Reshaping a helical minibinder against a Microbacterium response regulator

The surface covered by this binder was a patchwork of helices and loops, with prolines and leucines set among charged side chains. It belonged to a response regulator transcription factor from Microbacterium. All structures and outcomes here were computed rather than measured, so real binding may differ.

The target sequence: MGASSPMIAVVIDDDAAERSSVIEVLARAGLAVHSVSPATAVESVRRYSPVVTVLSIDIPDIPDTDGFEIARRIRAESATYLVVLSTRSAQSDVILGYQSGADCYMTKPLRPLELRARVEAMLRRARRS

The starting binder, which served as the first working design: SSDEEEEEEARAIIKQAKSYIRRVPRYLRRSRKRKLNPETLRRMIEYLQKYLEYFKSRGRGPELQEQLKALIDRLRRELAAAEAAAQ

Here is the predicted structure of the unmutated complex.
């Protein structure tokens, strides 16, 4: 990559330790990472046009539906590879995640090796296009 | 190596668990003057259970496992009280 800017990732995760793990995975994959709040998530995706967006929907004092709404709004604005992180593993929650626009639904605890594998696979596919 | 990668992942998950363990008592202290939200309590229990399952399945962190169990038990008592008060 001569002088061109690296591809961008956006991370929305309000847990500092989890966020740090996500950022580390994405940075090691060669992406320029922007960590943003849930309130600015949709605007940030529009601004940065990320190839990958990681969204944690487990916001402690807010109904779970607000997290899926953020996912829907992101998908409405972007073809980003959208990874949703959630503690919820019931089939109905997983289905709702994909219906809300997720390309990948991962249950917590966040497994950095699994995230890396999925992101690297996506990047391989994108480079071939 | 795969052993080195597994160890790095375990350290990351330990950091995640410790961060969340600190959040539970803070939430409970902040909520003492208000009715506790059962939905939030259920989510916290689910969170802690996922970490406990991870450490149990790998035979790691016996002290951390005891901390997780204690918090889960505390949150279950809080959830039962919150559900009773909502009737």
């Amino acid at each position: 990559m001569g002088a061109s800017s690296p591809m961008i990732a956006v991370v929305i995760d309000d847990d500092a330790a989890e966020r740090s793990s996500v950022i580390e995975v994405l940075a090691r994959a060669g992406l320029a990472v922007h960590s943003v709040s849930p309130a600015t998530a949709v605007e940030s995706v529009r601004r940065y046009s990320p190839v990958v967006t990681v969204l944690s929907i487990d916001i402690p004092d807010i109904p779970d539906t607000d997290g899926f709404e953020i996912a829907r709004r992101i998908r409405a604005e972007s073809a980003t590879y959208l990874v949703v992180l959630s503690t919820r593993s019931a089939q109905s929650d997983v289905i709702l995640g994909y219906q809300s626009g997720a390309d990948c639904y991962m249950t917590k605890p966040l497994r950095p090796l699994e995230l890396r594998a999925r992101v690297e696979a996506m990047l391989r596919r994108a480079r071939r296009s | 190596s795969s052993d080195e990668e597994e160890e790095e992942e375990a350290r990351a998950i330990i950091k995640q668990a410790k961060s969340y363990i600190r959040r539970v008592p803070r939430y409970l202290r902040r909520s003492r003057k208000r009715k506790l939200n059962p939905e939030t309590l259920r989510r916290m229990i689910e969170y802690l259970q996922k970490y406990l399952e991870y450490f149990k399945s790998r035979g790691r962190g016996p002290e951390l496992q005891e901390q997780l169990k204690a918090l889960i038990d505390r949150l279950r008592r809080e959830l039962a009280a919150a559900e009773a008060a909502a009737q």

1. We begin with E5V+A12W in the binder's first helix. E5 lay against target L113 and formed a salt bridge with R116, while A12 grazed target S21 and P112. The predicted effect was negative, and the binder could not be placed reliably. The lost charge or tryptophan's bulk could have been responsible.

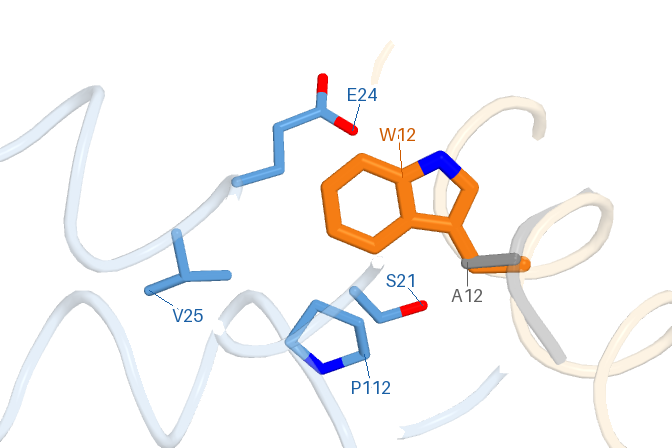
A12W near target S21, E24, V25 and P112, with the old side chain gray, the new one orange and target residues blue. Each close-up shows one of several predicted models, with close polar atoms joined by dashes; only those that persist from model to model count as bonds in the text.

2. In E9M+T40F, the original E9 rested on target R111, P112 and L113 and hydrogen-bonded to the L113 backbone. T40, in the binder's second helix, skimmed target P60. The variant ranked lower, with no dependable binding arrangement. Methionine was probably a poor replacement for glutamate as a hydrogen-bond acceptor.

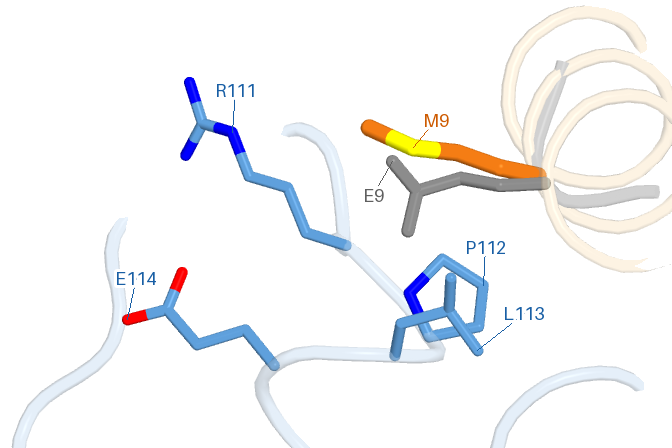
E9M beside target R111, P112, L113 and E114.

3. A12I+E46M changed two lightly engaged residues: A12 by target S21 and P112, and second-helix E46 by target T87 and R88. The modelled interaction got weaker and the placement became uncertain. Branched isoleucine may have needed more room than position 12 offered.

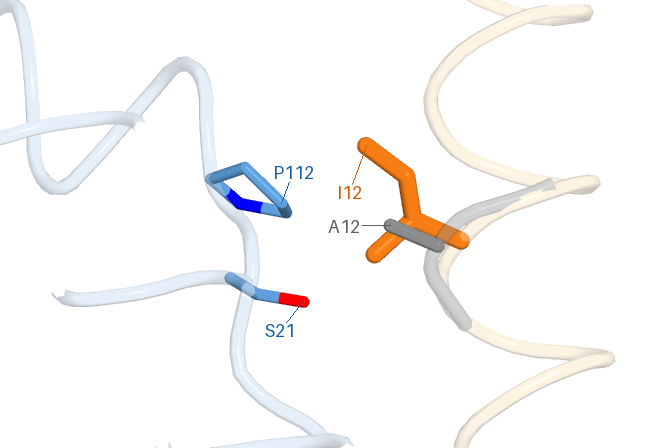
A12I with target S21 and P112.

4. E5F+Y51A replaced the glutamate facing target L113 and R116, along with a second-helix tyrosine lying on target P109. This was predicted to impair binding. No clear pose emerged, perhaps because a salt bridge and a ring against proline were given up together.

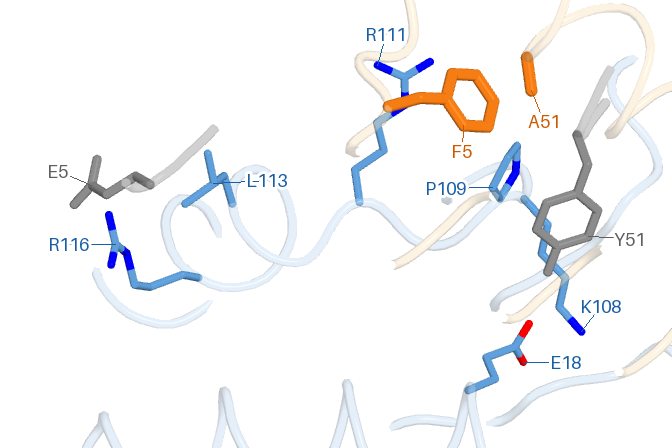
E5F+Y51A laid onto the earlier pose, near target P109, R111, L113 and R116.

5. Next came S19Y+R30H. S19 in the first helix hydrogen-bonded to target D15, and R30 in a binder loop paired with target D61. The variant ranked lower and had no settled position. Tyrosine might have overshot serine's short reach, while mostly neutral histidine would have paired less readily with an acid.

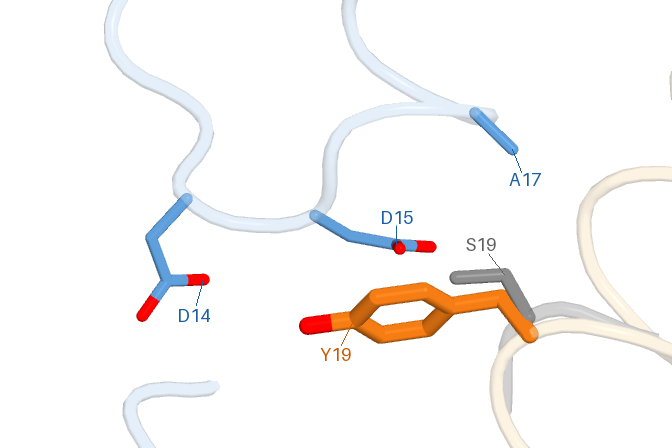
S19Y superimposed on the earlier pose, with target D14, D15 and A17.

6. E9S+T40R returned to the glutamate bonded to the target's L113 backbone and the threonine near its P60. The predicted effect was negative, leaving no trustworthy contacts to inspect. Serine could form hydrogen bonds but was possibly too short to make this one.

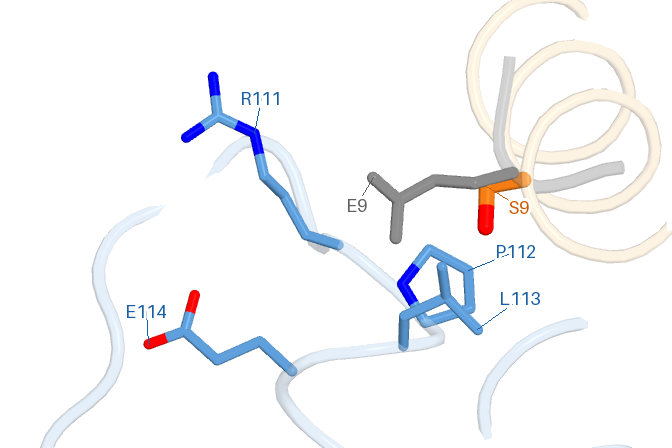
E9S beside target R111 through E114.

7. E8Y+E39Y introduced two tyrosines. First-helix E8 had bridged to target R28 while sitting near the like-charged E24, and second-helix E39 had no regular partner. The modelled interaction weakened, with the docking unresolved. The attraction to R28 may have mattered more than any repulsion from E24.

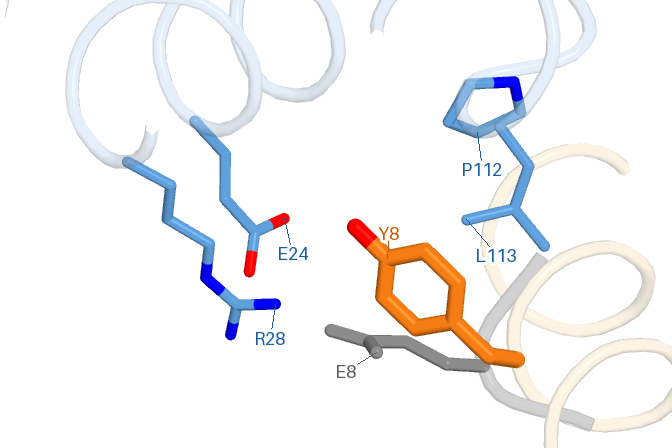
E8Y among target E24, R28, P112 and L113.

8. E9M+R58V removed the glutamate at the target's L113 backbone and a second-helix arginine close to the like-charged target R111. The pair was predicted to impair binding and gave no reliable pose. Any relief from repulsion apparently failed to make up for losing E9.

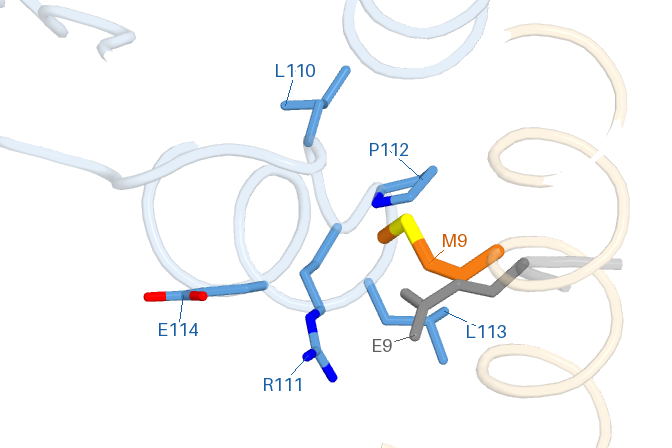
E9M laid onto the earlier pose, alongside target L110 through E114.

9. E5D+R23K involved E5, at target L113 and R116, and the binder's loop residue R23, which brushed target D15 and P60. The ranking was essentially unchanged, and the starting binder remained the working design. D5 kept the old contacts and K23 formed a salt bridge with target D15. Elsewhere, binder Q16 came off target A17 and binder K50 off target K108, possibly cancelling that gain.

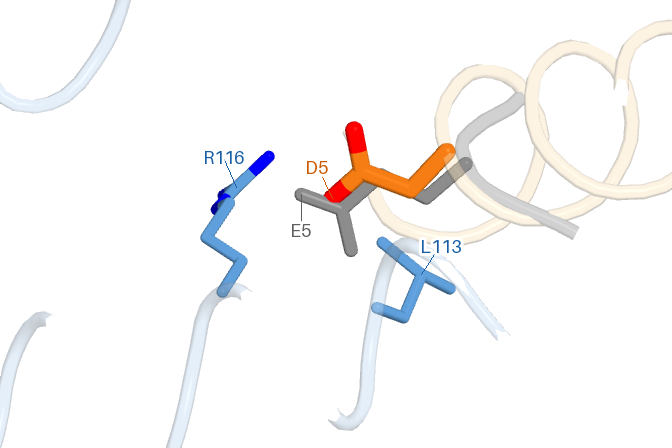
E5D with target L113 and R116.

10. E9L+Y27N altered the glutamate lying across target R111 to L113 and a loop tyrosine in faint contact with target D61. It ranked lower, with no convincing placement. Leucine, like methionine and serine, lacked the carboxylate this site seemed to prefer, although E9 was never swapped alone.

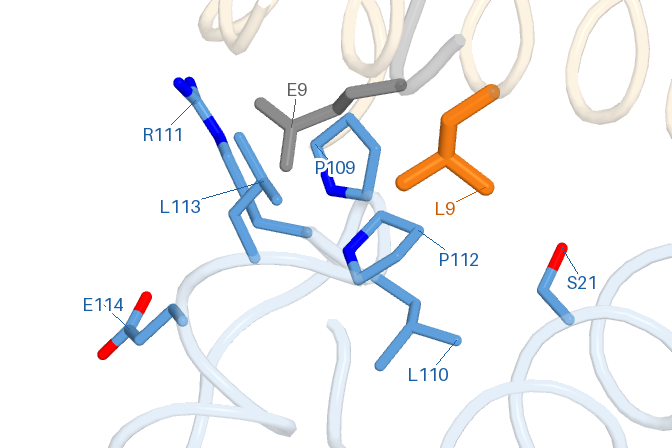
E9L overlaid on the earlier pose, near target R111, P112 and L113.

11. In E6I+K50R, first-helix E6 had only grazed target L113, whereas second-helix K50 had hydrogen-bonded to target S89 and leaned on K108 and P109. The modelled interaction got much stronger, and this became the working design. Neither new side chain held a steady target contact. Instead the binder shifted, so that Q16 settled against target L110, and T40 and R43 hydrogen-bonded to the target's T87 backbone. Binder Q16, R30 and Y47 lost touch with target A17, D61 and T87, respectively. The new seating plausibly brought the gain, but the contacts did not reveal which swap caused it.

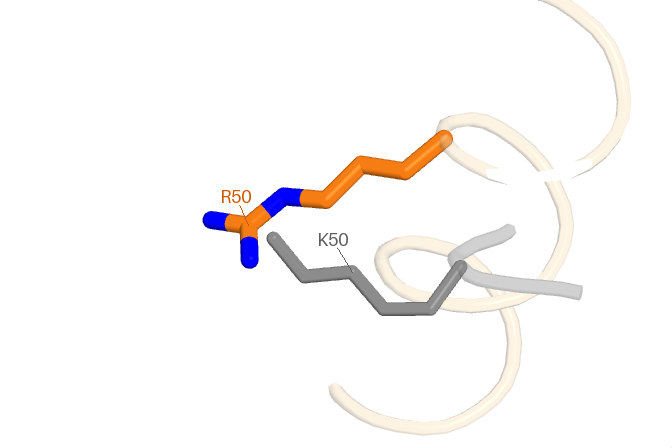
K50R with the old binder laid onto the new pose, and no target residue near enough to draw.

12. I13V+E46G trimmed two side chains of that design. First-helix I13 rested on target P109, and E46 had no lasting partner. The predicted effect was positive, so both swaps joined the working design. V13 still met P109, G46 made no steady contact, and binder Q16 regained target A17. The smaller valine may have let the helix sit closer, though glycine could also have contributed.

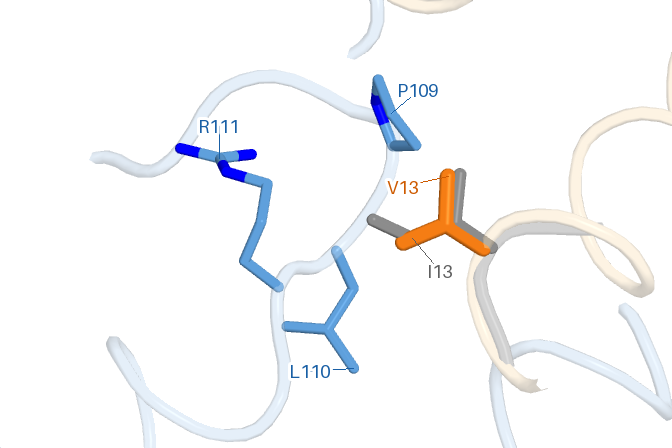
I13V beside target P109, L110 and R111.

13. Q16M+E39R followed. First-helix Q16 nestled against target A17, E18 and L110 and hydrogen-bonded to the L110 backbone, while E39 just reached target S89. The variant ranked far lower and could not be positioned with confidence. Methionine offered similar length without the amide, suggesting that the backbone bond mattered.

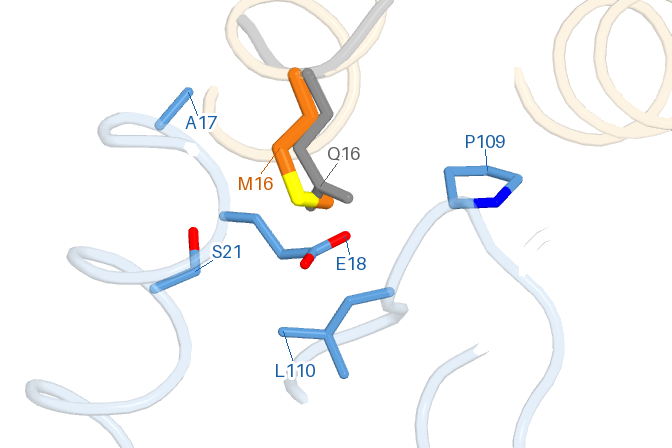
Q16M laid onto the earlier pose, among target A17, E18, S21, P109 and L110.

14. R43D+L68I changed a second-helix arginine that hydrogen-bonded to target S89 and the backbones of T87 and K108, and lay against T107. L68, in the binder's third helix, had no consistent target contact. The swaps were predicted to impair binding. D43 merely brushed target P60, and the binder moved. Its Y47 and R50 found contacts around target T87, but A12, V13 and Q16 left target P112, P109 and L110, respectively. Short, acidic aspartate presumably could not replace arginine as a hydrogen-bond donor.

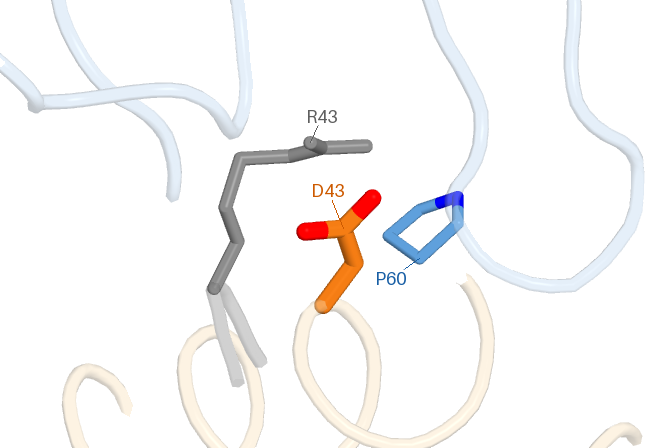
R43D near target P60, with the old binder laid onto the new pose.

15. A10I+R43D took the same arginine from target T87, S89, T107 and K108, this time with a first-helix alanine that had no steady partner. The predicted effect was strongly negative. D43 formed a salt bridge with target R88 in a shifted pose, and binder Y47 and R50 engaged the same target loop. However, binder A12, V13 and Q16 lost target P112, P109 and A17, respectively. The new salt bridge seemed a poor trade for that packing and the arginine's bonds.

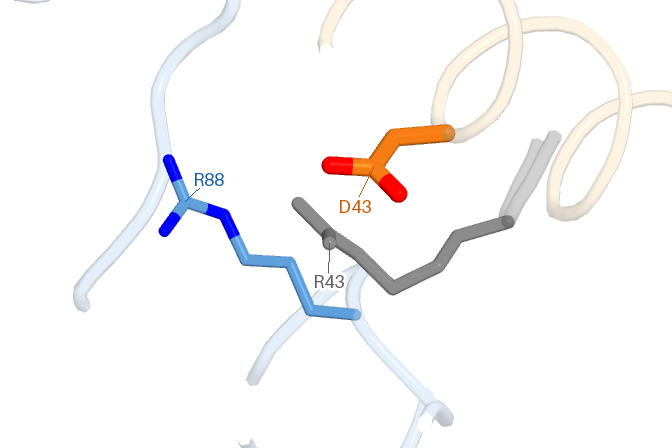
R43D with target R88, the old binder superimposed on the new pose.

16. V13I+M44Q restored isoleucine at position 13 and replaced a second-helix methionine. Both old residues sat against target P109. The modelled interaction became far weaker. Both new residues still touched P109, and I13 also reached target R111, so the contacts alone did not explain the drop. A polar amide against proline, or crowding by isoleucine, might have been the cost.

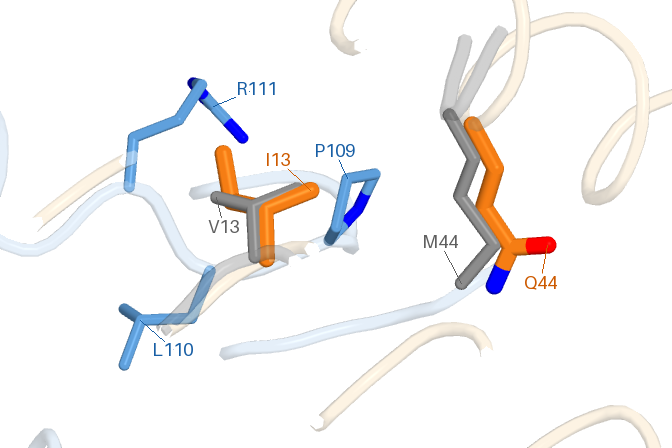
V13I+M44Q around target P109, L110 and R111.

17. Q16E+S19K put charges where Q16 had bonded to the target's L110 backbone and S19 to its D15. This ranked far below the working design, with no well-defined pose. Glutamate lacked glutamine's hydrogen-bond donor and may have been repelled by target E18, while lysine may have been too long for serine's place.

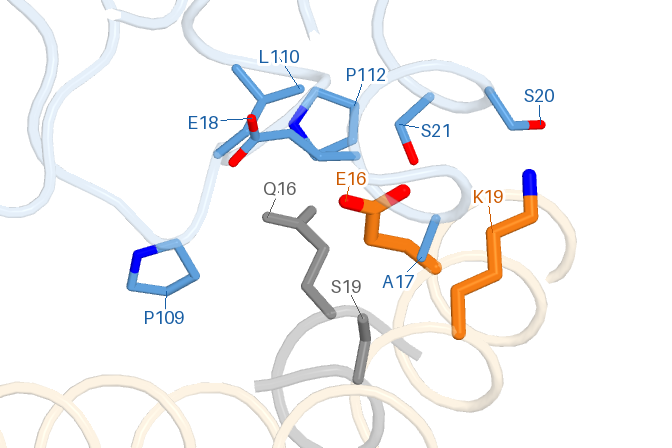
Q16E+S19K laid onto the earlier pose, near target A17, E18, S21 and L110.

The best design overall was variant 12, carrying E6I+I13V+E46G+K50R. It ranked far higher than the start, and its interface was predicted with confidence.

Its sequence: SSDEEIEEEARAVIKQAKSYIRRVPRYLRRSRKRKLNPETLRRMIGYLQRYLEYFKSRGRGPELQEQLKALIDRLRRELAAAEAAAQ

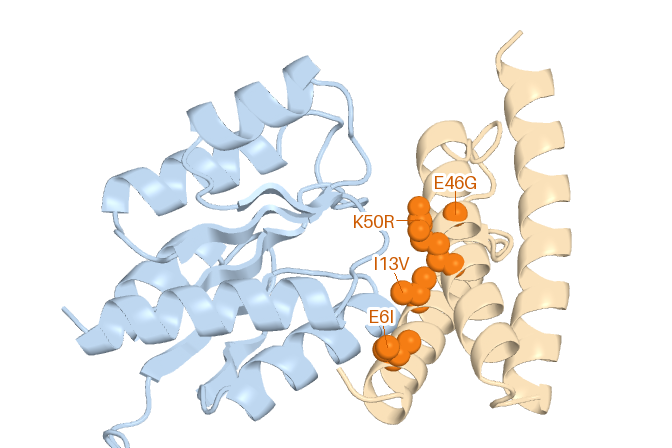
The final complex, with the target pale blue, the binder pale orange and side chains that differ from the start as orange spheres.

So what did this target want? Along the binder's first helix, the predictions favored acids at positions 5 and 8, facing target R116 and R28, and glutamate at 9 for the target's L113 backbone. They favored small nonpolar residues at 12 and 13 against target P112 and P109, glutamine at 16 for the target's L110 backbone, and serine at 19 for target D15.

On the second helix, the preferred model used threonine at 40 and arginine at 43 to bond with the target's loop backbone. Methionine at 44 and tyrosine at 47 covered target P109, with the tyrosine also bonding to target R111. I6, G46 and R50 came with predicted gains despite making no steady contact.

Because the swaps came in pairs, each single-position preference remained an inference. With that caution, the predictions argued against bulk at 12, an acid at 16 or 43, added polarity at 44, and trading the first helix's salt bridges and hydrogen bonds for hydrophobic side chains.